Mutating an antibody Fv against a Streptomyces peptidase inhibitor

The target is a Streptomyces protein of peptidase inhibitor family I36: MKARFRKRAGVGVAALLMTVGTAVASAPPASADVSQCPREHVCVWDNDVAYGEPRWKSTGNLYNLHSEHGMVIVNNGVYFPGADHIRFNVTSGGANYQGCLHYPNDPNRDSFIGAVTLNSAVWGPEC

The starting Fv, numbered sequentially along each chain: VH: EVQLQQSGPELVKPGASVKISCKASGYTFTNLPIHWVKQSHGKSLEWVGYTVSGFDYTGYNQKFKSKATLTLDNSSRTAYMELRSLTSEDSAVYYCVRVEVPRGGAPIMYWGQGTTLTVSS VL: DIKMTQSPSSMYASLGERVTITCKASQGINNGLSWFQQKPGKSPKTLIYRTSRLADGVPSRFSGSGSGQDYSLTISSLEYEDMGIYYCLQTRQEPLTFGAGTKLELK

The predicted pose of the binder on its target:
């Protein structure tokens, strides 16, 4: 769960014994078919490679989504200051992670492996 | 639906400061961008900047950065615009404008009722 | 800053006429354009957002179109209640900038 921080253990190993969860954000797959996320939507796949159609999609906010097989979260919104970024919060492996998906700029997506709960994904300002 | 209630008209002397409020109310509670717009002479519209409730973020039109301070009280869901060192050029109607992502659409703007500021010489 | 050039600045039209108001942006704005109507003594009211989408409660005689730098608002058949000032706004980049307005008066 705190694996993201643990995966950087090659630098400051002692600090890695802290409460950092096993949350693992992986790079979005280069060939992932995120085109299935319609314009103006935030989309969530219940897998870590964006295979098939997103299981959840919304032109508004999303709350309390869960997958045992990872997630990909994509911002395919429209440019509008104050309301074009996805500010999200996930729980994975017992740890909490807060992220931000840019639009139109990278990174507009993020991914998580294993069991993950998207507690919230809300439209907000630049990070 | 979120509704915007702005504070009432202000008549002030040059050199003073004023603080205009914009309270969001209604049954829908979401993180909301609140923008501010100045309307001079009943026509000319200028964007002042914005704050976003629930986030520590404020964006300014550079033209207004030395004139206006935009703040937000999340607990009361109230946005504020303070205008300082007032001159007759600041006499205008000031609007707060919420931005909402409607079902099935892109962000849309909803305007408050406006607050008239008169700076008497 | 993106300059929005709105035309005409004012016009007279008769009931039932088709009216077109235009906005030209100094650079492409990727459909980040809204139209507002302001009646005397009232705050602006959103008519069109995202170039062509009608806001809730706005009569279907209003429509918007355009792309890139060139955008228009059309009233298919003018009604008495359509009198007022019309503004465009680009939201593609900061600072957000308005057109100068078009005053629409009944002949």
């Amino acid at each position: 769960m705190k694996a993201r921080f643990r995966k950087r253990a090659g630098v400051g190993v002692a600090a890695l014994l802290m409460t950092v969860g096993t949350a693992v954000a992986s790079a979005p797959p280069a060939s992932a078919d995120v085109s299935q996320c319609p314009r103006e939507h935030v989309c969530v796949w219940d897998n870590d490679v964006a295979y098939g159609e997103p299981r959840w999609k919304s032109t508004g906010n999303l709350y309390n989504l869960h997958s045992e097989h990872g997630m990909v979260i994509v911002n395919n919104g429209v440019y509008f200051p104050g309301a074009d970024h996805i500010r999200f919060n996930v729980t994975s492996g017992g740890a909490n992670y807060q992220g931000c998906l840019h639009y139109p700029n990278d990174p507009n997506r993020d991914s998580f492996i294993g069991a993950v709960t998207l507690n919230s994904a809300v439209w907000g300002p630049e990070c | 639906e979120v509704q915007l209630q702005q504070s009432g008209p202000e008549l002030v002397k040059p050199g003073a400061s004023v603080k205009i409020s914009c309270k969001a109310s209604g049954y829908t509670f979401t993180n909301l961008p609140i923008h501010w717009v100045k309307q001079s002479h009943g026509k000319s519209l200028e964007w002042v900047g914005y704050t976003v409730s629930g986030f520590d973020y404020t964006g300014y039109n550079q033209k207004f950065k030395s004139k206006a301070t935009l703040t937000l009280d999340n607990s009361s869901r109230t946005a504020y615009m303070e205008l300082r060192s007032l001159t007759s050029e600041d006499s205008a109607v000031y609007y707060c404008v919420r931005v909402e992502v409607p079902r099935g659409g892109a962000p849309i703007m909803y305007w408050g009722q406006g607050t008239t500021l008169t700076v008497s010489s | 800053d993106i300059k929005m050039t709105q035309s005409p600045s004012s016009m007279y039209a008769s009931l039932g006429e088709r009216v077109t108001i235009t906005c030209k942006a100094s650079q492409g704005i990727n459909n980040g354009l809204s139209w507002f109507q302001q009646k005397p003594g009232k705050s602006p009211k959103t008519l069109i957002y995202r170039t062509s989408r009608l806001a809730d409660g706005v009569p279907s005689r209003f429509s918007g179109s355009g792309s890139g730098q060139d955008y228009s608002l059309t009233i298919s058949s003018l009604e008495y209640e359509d009198m007022g000032i019309y503004y465009c706004l680009q939201t593609r980049q900061e600072p957000l900038t308005f057109g100068a307005g078009t005053k629409l008066e009944l002949k």

Every structure and outcome here reflects a computed view of the interface, not a laboratory measurement.

Candidate 1. Does mutating heavy Tyr57 to Arg and light Arg53 to Lys strengthen or weaken the complex? Prediction: Weakens it. In the starting design, our first parent sequence, heavy Tyr57 in CDR-H2 rests against target Pro125 and Glu126, while light Arg53 in CDR-L2 forms a salt bridge with target Glu40. The variant cannot be placed reliably, and either mutation could be responsible.

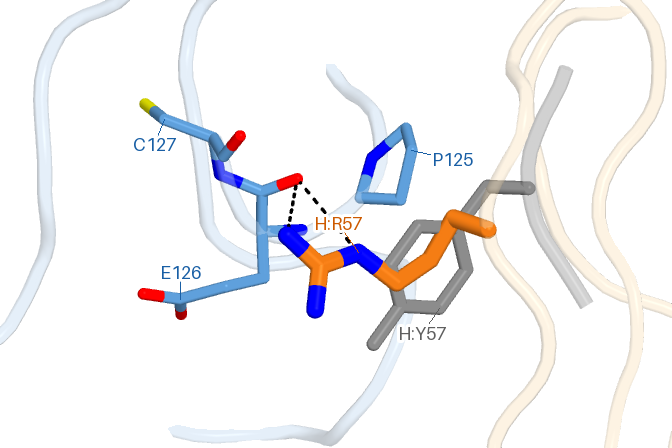
Heavy Tyr57 to Arg near target Pro125 and Glu126, with the old side chain gray, the new one orange and target residues blue. Dashes in these pictures mark polar contacts in a single prediction; the description keeps to bonds found in a majority of the models.

Candidate 2. What is the binding consequence of heavy Phe55 to Asp with heavy Gly105 to Leu? Prediction: Greatly reduced binding. Heavy Phe55 in CDR-H2 lies against target Arg87, Val122, Gly124 and Pro125, whereas heavy Gly105 in CDR-H3 only grazes target Glu40 and Thr59. No dependable pose emerges. A small, charged side chain plausibly suits the ring's largely nonpolar site poorly, though the leucine may also contribute.

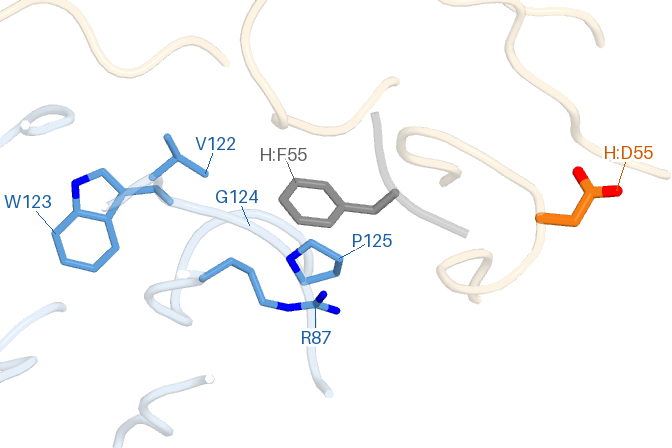
Heavy Phe55 to Asp, laid onto the parent's pose, beside target Arg87 and Val122 through Pro125.

Candidate 3. Is the interaction likely to be reinforced by light Asn30 to Asp? Prediction: Yes, likely reinforced. The CDR-L1 asparagine makes no lasting contact, but the similarly sized, negative aspartate pairs with target Arg39, which probably explains the gain. Light Arg92 also engages target Tyr79, and a hydrogen bond from heavy Tyr50 to the target Gly82 backbone replaces one from heavy His35 to the target Pro81 backbone. This becomes the parent sequence.

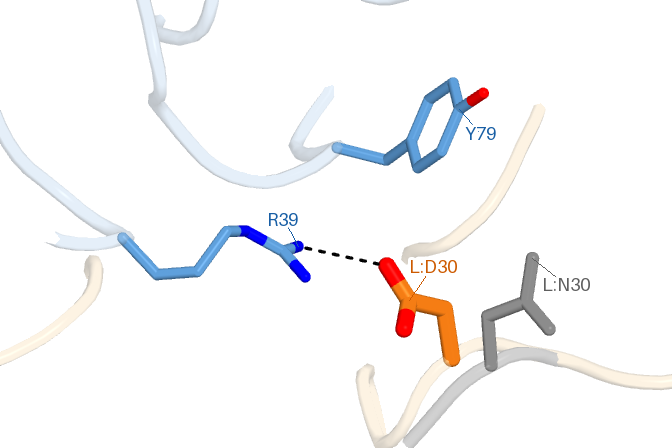
Light Asn30 to Asp with target Arg39 and Tyr79.

Candidate 4. Does light Thr91 to Tyr impair binding? Prediction: Yes, binding is impaired. Both residues touch target Phe80 from CDR-L3. Heavy His35 gains contacts with target Phe80 and Pro81, while heavy Tyr50 loses its hydrogen bond. The bulkier ring may shift the fit around target Phe80, but the contacts offer no clear cause.

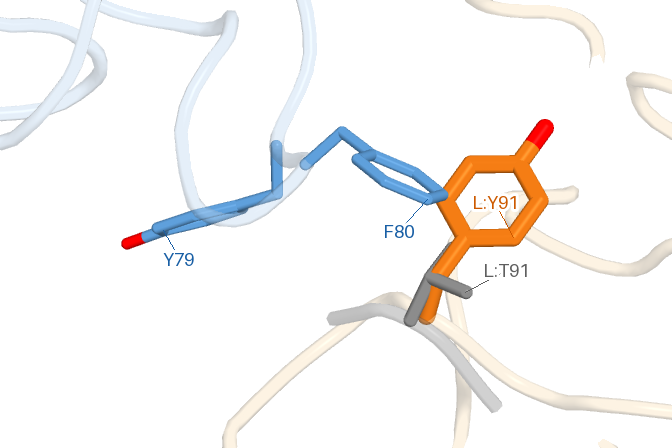
Light Thr91 to Tyr with target Tyr79 and Phe80.

Candidate 5. Does light Asp30 to Ile strengthen or weaken the complex? Prediction: Weakens it. Isoleucine cannot pair with target Arg39 and finds no stable partner, and the other contacts that arrived with the aspartate disappear too. Since asparagine also fares worse here, the negative charge appears to be what counts.

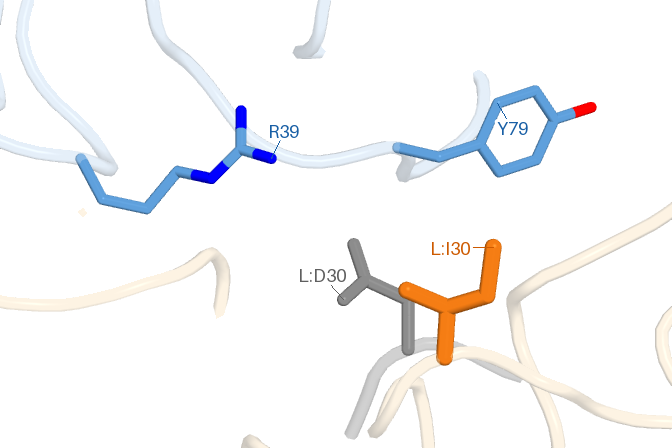
Light Asp30 to Ile with target Arg39 and Tyr79.

Candidate 6. What do heavy Phe55 to Gln and light Glu94 to Gly mean for binding? Prediction: Reduced binding. The glutamine keeps only target Pro125 from the ring's partners. In CDR-L3, the glycine trades packing against target Pro81 for a backbone hydrogen bond to target Tyr79, which light Arg92 lets go. Lost aromatic packing is a plausible cause, but the mutations are not separated.

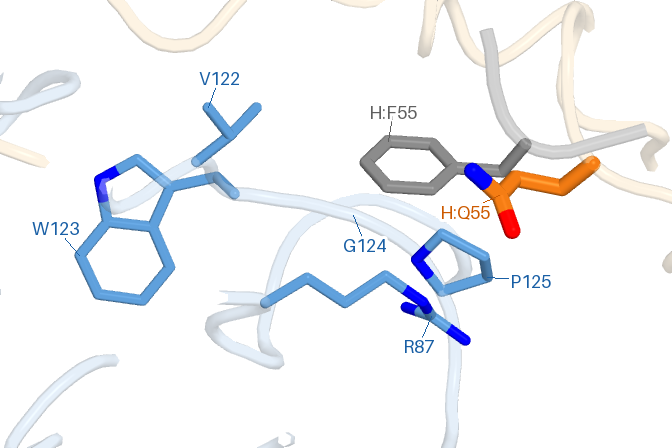
Heavy Phe55 to Gln beside target Arg87 and Val122 through Pro125.

Candidate 7. Are heavy Tyr57 to Phe and heavy Ala106 to Asp likely to reinforce the interaction? Prediction: No, likely undermined. Phenylalanine preserves the packing against target Pro125 and Glu126. In CDR-H3, an alanine that skims target Glu40 and Val78 becomes a negative charge near that glutamate. Repulsion is a reasonable suspect, although heavy Tyr50 and light Arg92 also lose hydrogen bonds.

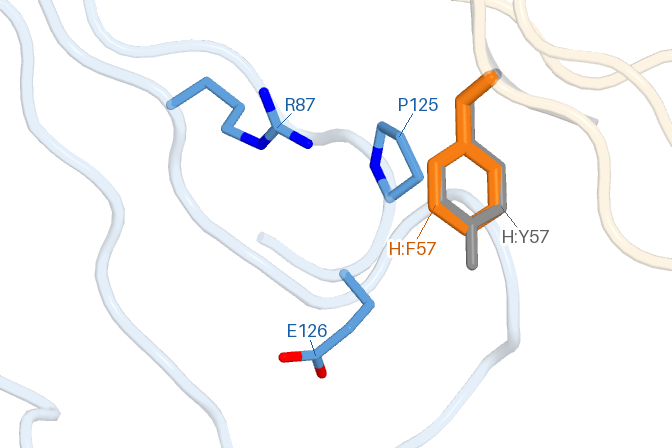
Heavy Tyr57 to Phe with target Arg87, Pro125 and Glu126.

Candidate 8. Does light Arg50 to Leu impair binding? Prediction: Yes, binding is impaired. This CDR-L2 arginine forms a salt bridge with target Glu40 and leans on target Val78, though it sits near the positive target Arg39. Leucine touches target Glu40 and Val78 without any charge, suggesting that the salt bridge outweighs the nearby repulsion.

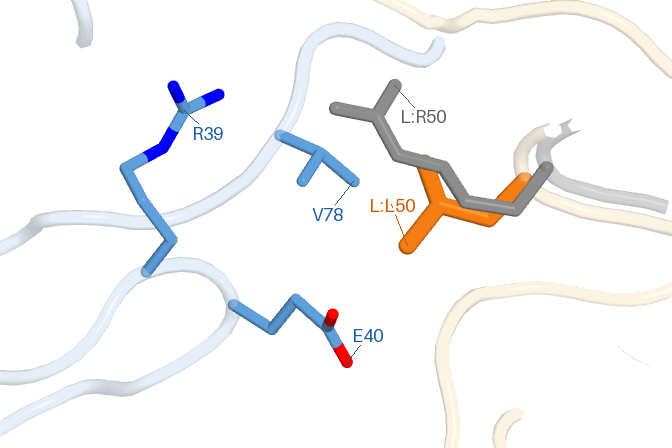
Light Arg50 to Leu with target Arg39, Glu40 and Val78.

Candidate 9. Do heavy Pro33 to Tyr and heavy Pro102 to Asp strengthen or weaken the complex? Prediction: They strengthen it. In CDR-H1, proline reaches only target Gly82, whereas tyrosine also covers target Ala83 and Trp123 and hydrogen-bonds to the latter's backbone. Heavy position 102 in CDR-H3 goes from brushing target Thr59 to brushing target Gly60. The contacts point toward the tyrosine, but it is not tested alone. Both mutations enter the parent sequence.

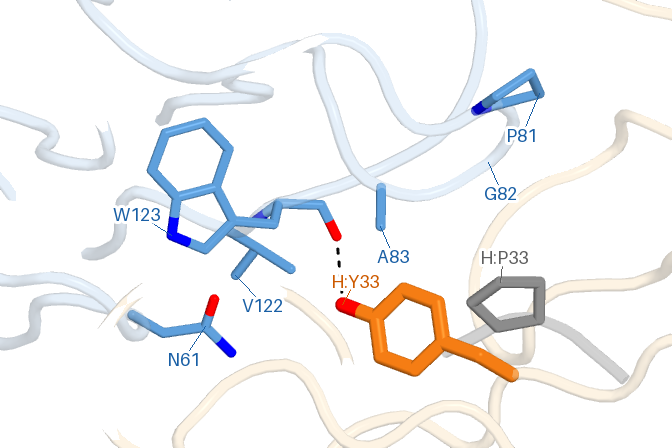
Heavy Pro33 to Tyr with target Gly82, Ala83 and Trp123.

Candidate 10. What is the binding consequence of heavy Asp102 to Met? Prediction: Essentially unaltered binding. Methionine settles against target Gly60, which the aspartate hardly reaches, and light Asp30 adds contact with target Tyr79. The charge at heavy 102 seems unnecessary, and the parent sequence stands.

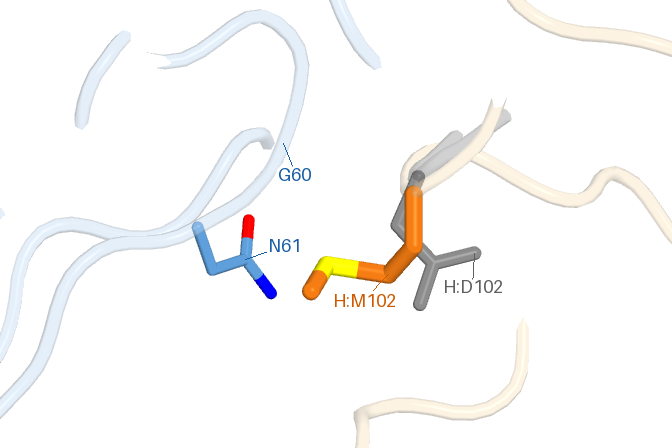
Heavy Asp102 to Met with target Gly60 and Asn61.

Candidate 11. Are heavy Tyr50 to Phe and heavy Gly105 to Ala likely to reinforce the interaction? Prediction: No, likely left as is. The CDR-H2 ring still covers target Pro81, Gly82 and Pro125 but loses its hydrogen bond to the target Gly82 backbone. The alanine gives up the glycine's backbone bond to target Thr59. Neither bond appears essential, and neither mutation is kept.

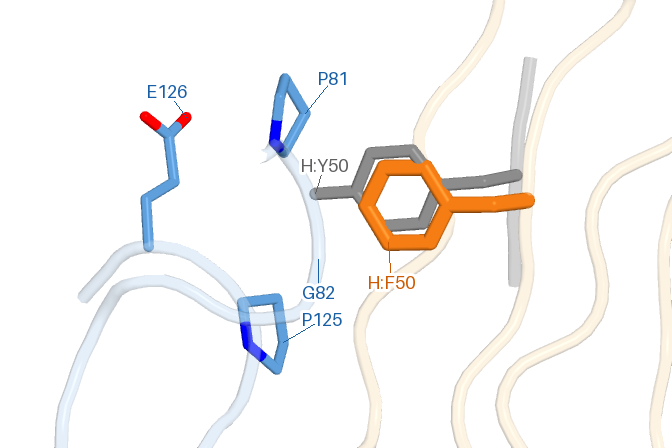
Heavy Tyr50 to Phe with target Pro81, Gly82 and Pro125.

Candidate 12. Does heavy Asp102 to Tyr impair binding? Prediction: No; binding is left intact. Instead of grazing target Gly60, the tyrosine meets target Glu40, Thr59, Val78 and Trp123, with hydrogen bonds to target Thr59 and Val78. Why so much new contact brings no advantage is unclear. The parent sequence keeps aspartate.

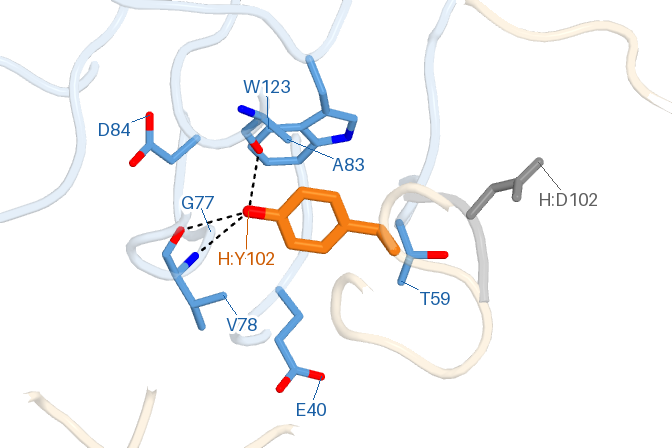
Heavy Asp102 to Tyr, with the old binder laid onto the new pose, near target Glu40, Thr59, Val78 and Trp123.

Candidate 13. Does heavy Phe55 to Thr strengthen or weaken the complex? Prediction: Weakens it greatly. With this mutation alone, the Fv has no reliable placement. Threonine is presumably too small and polar to span target Arg87, Val122, Gly124 and Pro125, a reading consistent with the aspartate and glutamine variants.

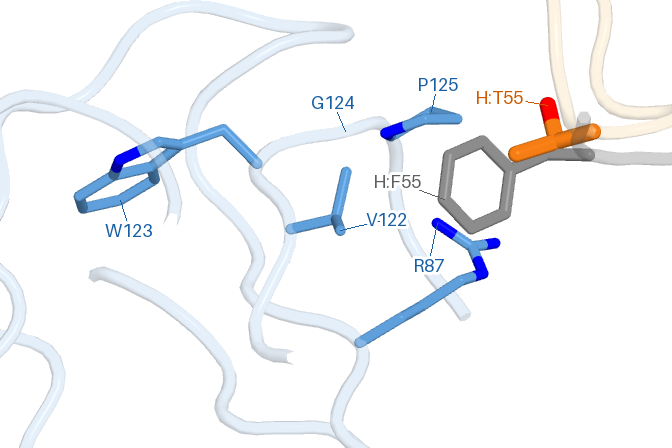
Heavy Phe55 to Thr beside target Arg87 and Val122 through Pro125.

Candidate 14. What do light Arg50 to Asn and light Thr91 to Gly mean for binding? Prediction: Greatly reduced binding. Asparagine offers target Glu40 a hydrogen bond in place of a salt bridge and leaves target Val78. Glycine has no side chain to set against target Phe80. Both losses may contribute, in unknown shares.

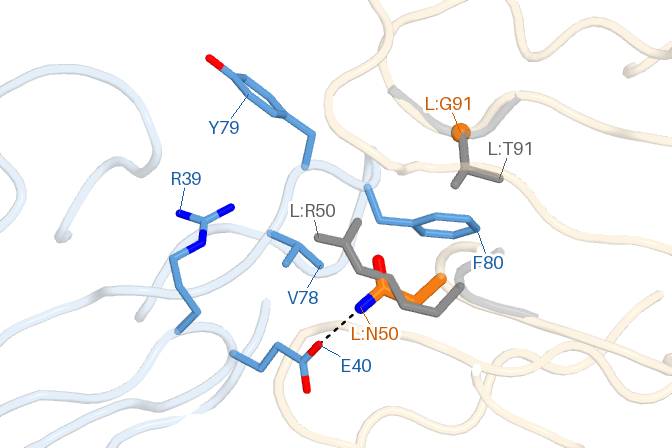
Light Arg50 to Asn and light Thr91 to Gly with target Arg39, Glu40 and Val78 through Phe80.

Candidate 15. Is the interaction likely to be reinforced by light Arg92 to His? Prediction: No, likely left as is. Either side chain lies against target Tyr79 from CDR-L3, so this contact seems not to require arginine. The parent sequence is retained.

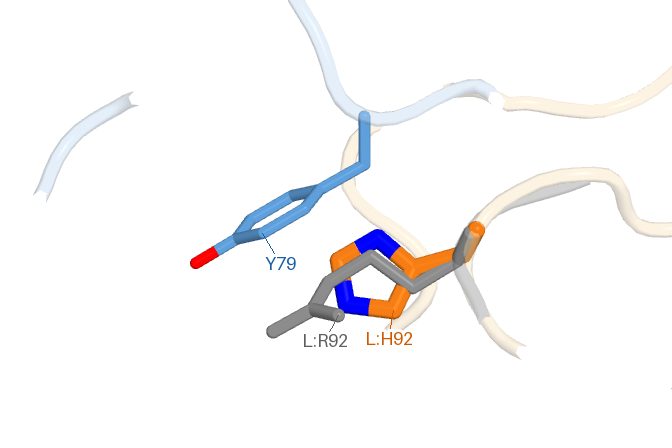
Light Arg92 to His with target Tyr79.

Candidate 16. Do heavy Tyr33 to Phe and light Arg50 to Gln impair binding? Prediction: Yes, binding is impaired. Phenylalanine keeps the tyrosine's packing and adds target Gly124, but cannot hydrogen-bond to the target Trp123 backbone. Glutamine keeps target Val78 but loses the salt bridge to target Glu40. Because replacing light Arg50 alone is already costly in candidate 8, the hydroxyl's worth remains uncertain.

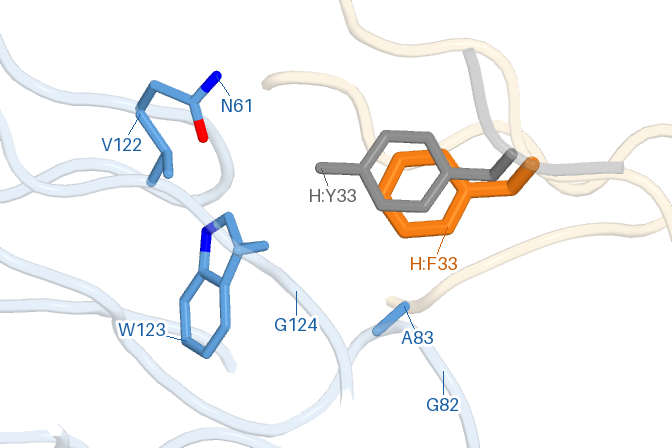
Heavy Tyr33 to Phe with target Gly82, Ala83, Trp123 and Gly124.

The best design is candidate 9, carrying light Asn30 to Asp, heavy Pro33 to Tyr and heavy Pro102 to Asp. It is predicted to bind far better than the start, with a confidently modelled interface.

Its sequence is: VH: EVQLQQSGPELVKPGASVKISCKASGYTFTNLYIHWVKQSHGKSLEWVGYTVSGFDYTGYNQKFKSKATLTLDNSSRTAYMELRSLTSEDSAVYYCVRVEVDRGGAPIMYWGQGTTLTVSS VL: DIKMTQSPSSMYASLGERVTITCKASQGIDNGLSWFQQKPGKSPKTLIYRTSRLADGVPSRFSGSGSGQDYSLTISSLEYEDMGIYYCLQTRQEPLTFGAGTKLELK

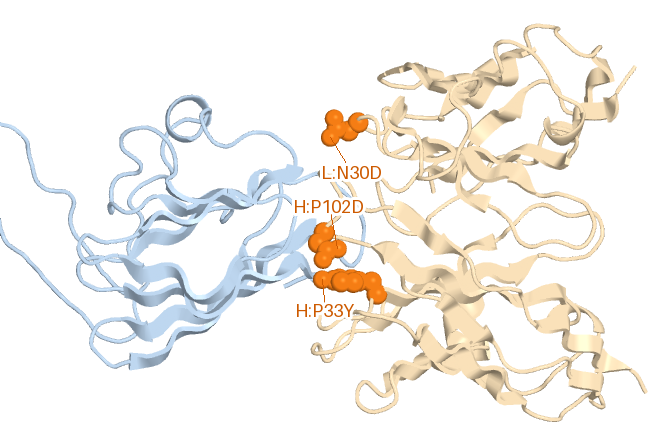
The final complex, with the target pale blue, the binder pale orange and side chains that differ from the start as orange spheres.

For this target, the predictions favor aromatic rings along target Pro81 to Ala83 and Val122 to Pro125. Phenylalanine at heavy 55 has the clearest support, alongside tyrosine at heavy 33 and rings at heavy 50 and 57. Target Phe80 is held by heavy Val99, Pro107 and Met109 and by light Thr91, where a modest side chain seems best.

They also favor matched charges: aspartate at light 30 for target Arg39, and arginines at light 50 and 53 for target Glu40, though light 53 is never varied alone. Heavy 102 and light 92 tolerate the alternatives tried. The predictions argue against polar replacements at heavy 55, uncharged residues at light 30 or 50, tyrosine at light 91 and, more tentatively, glycine at light 91 or an acid at heavy 106 beside target Glu40.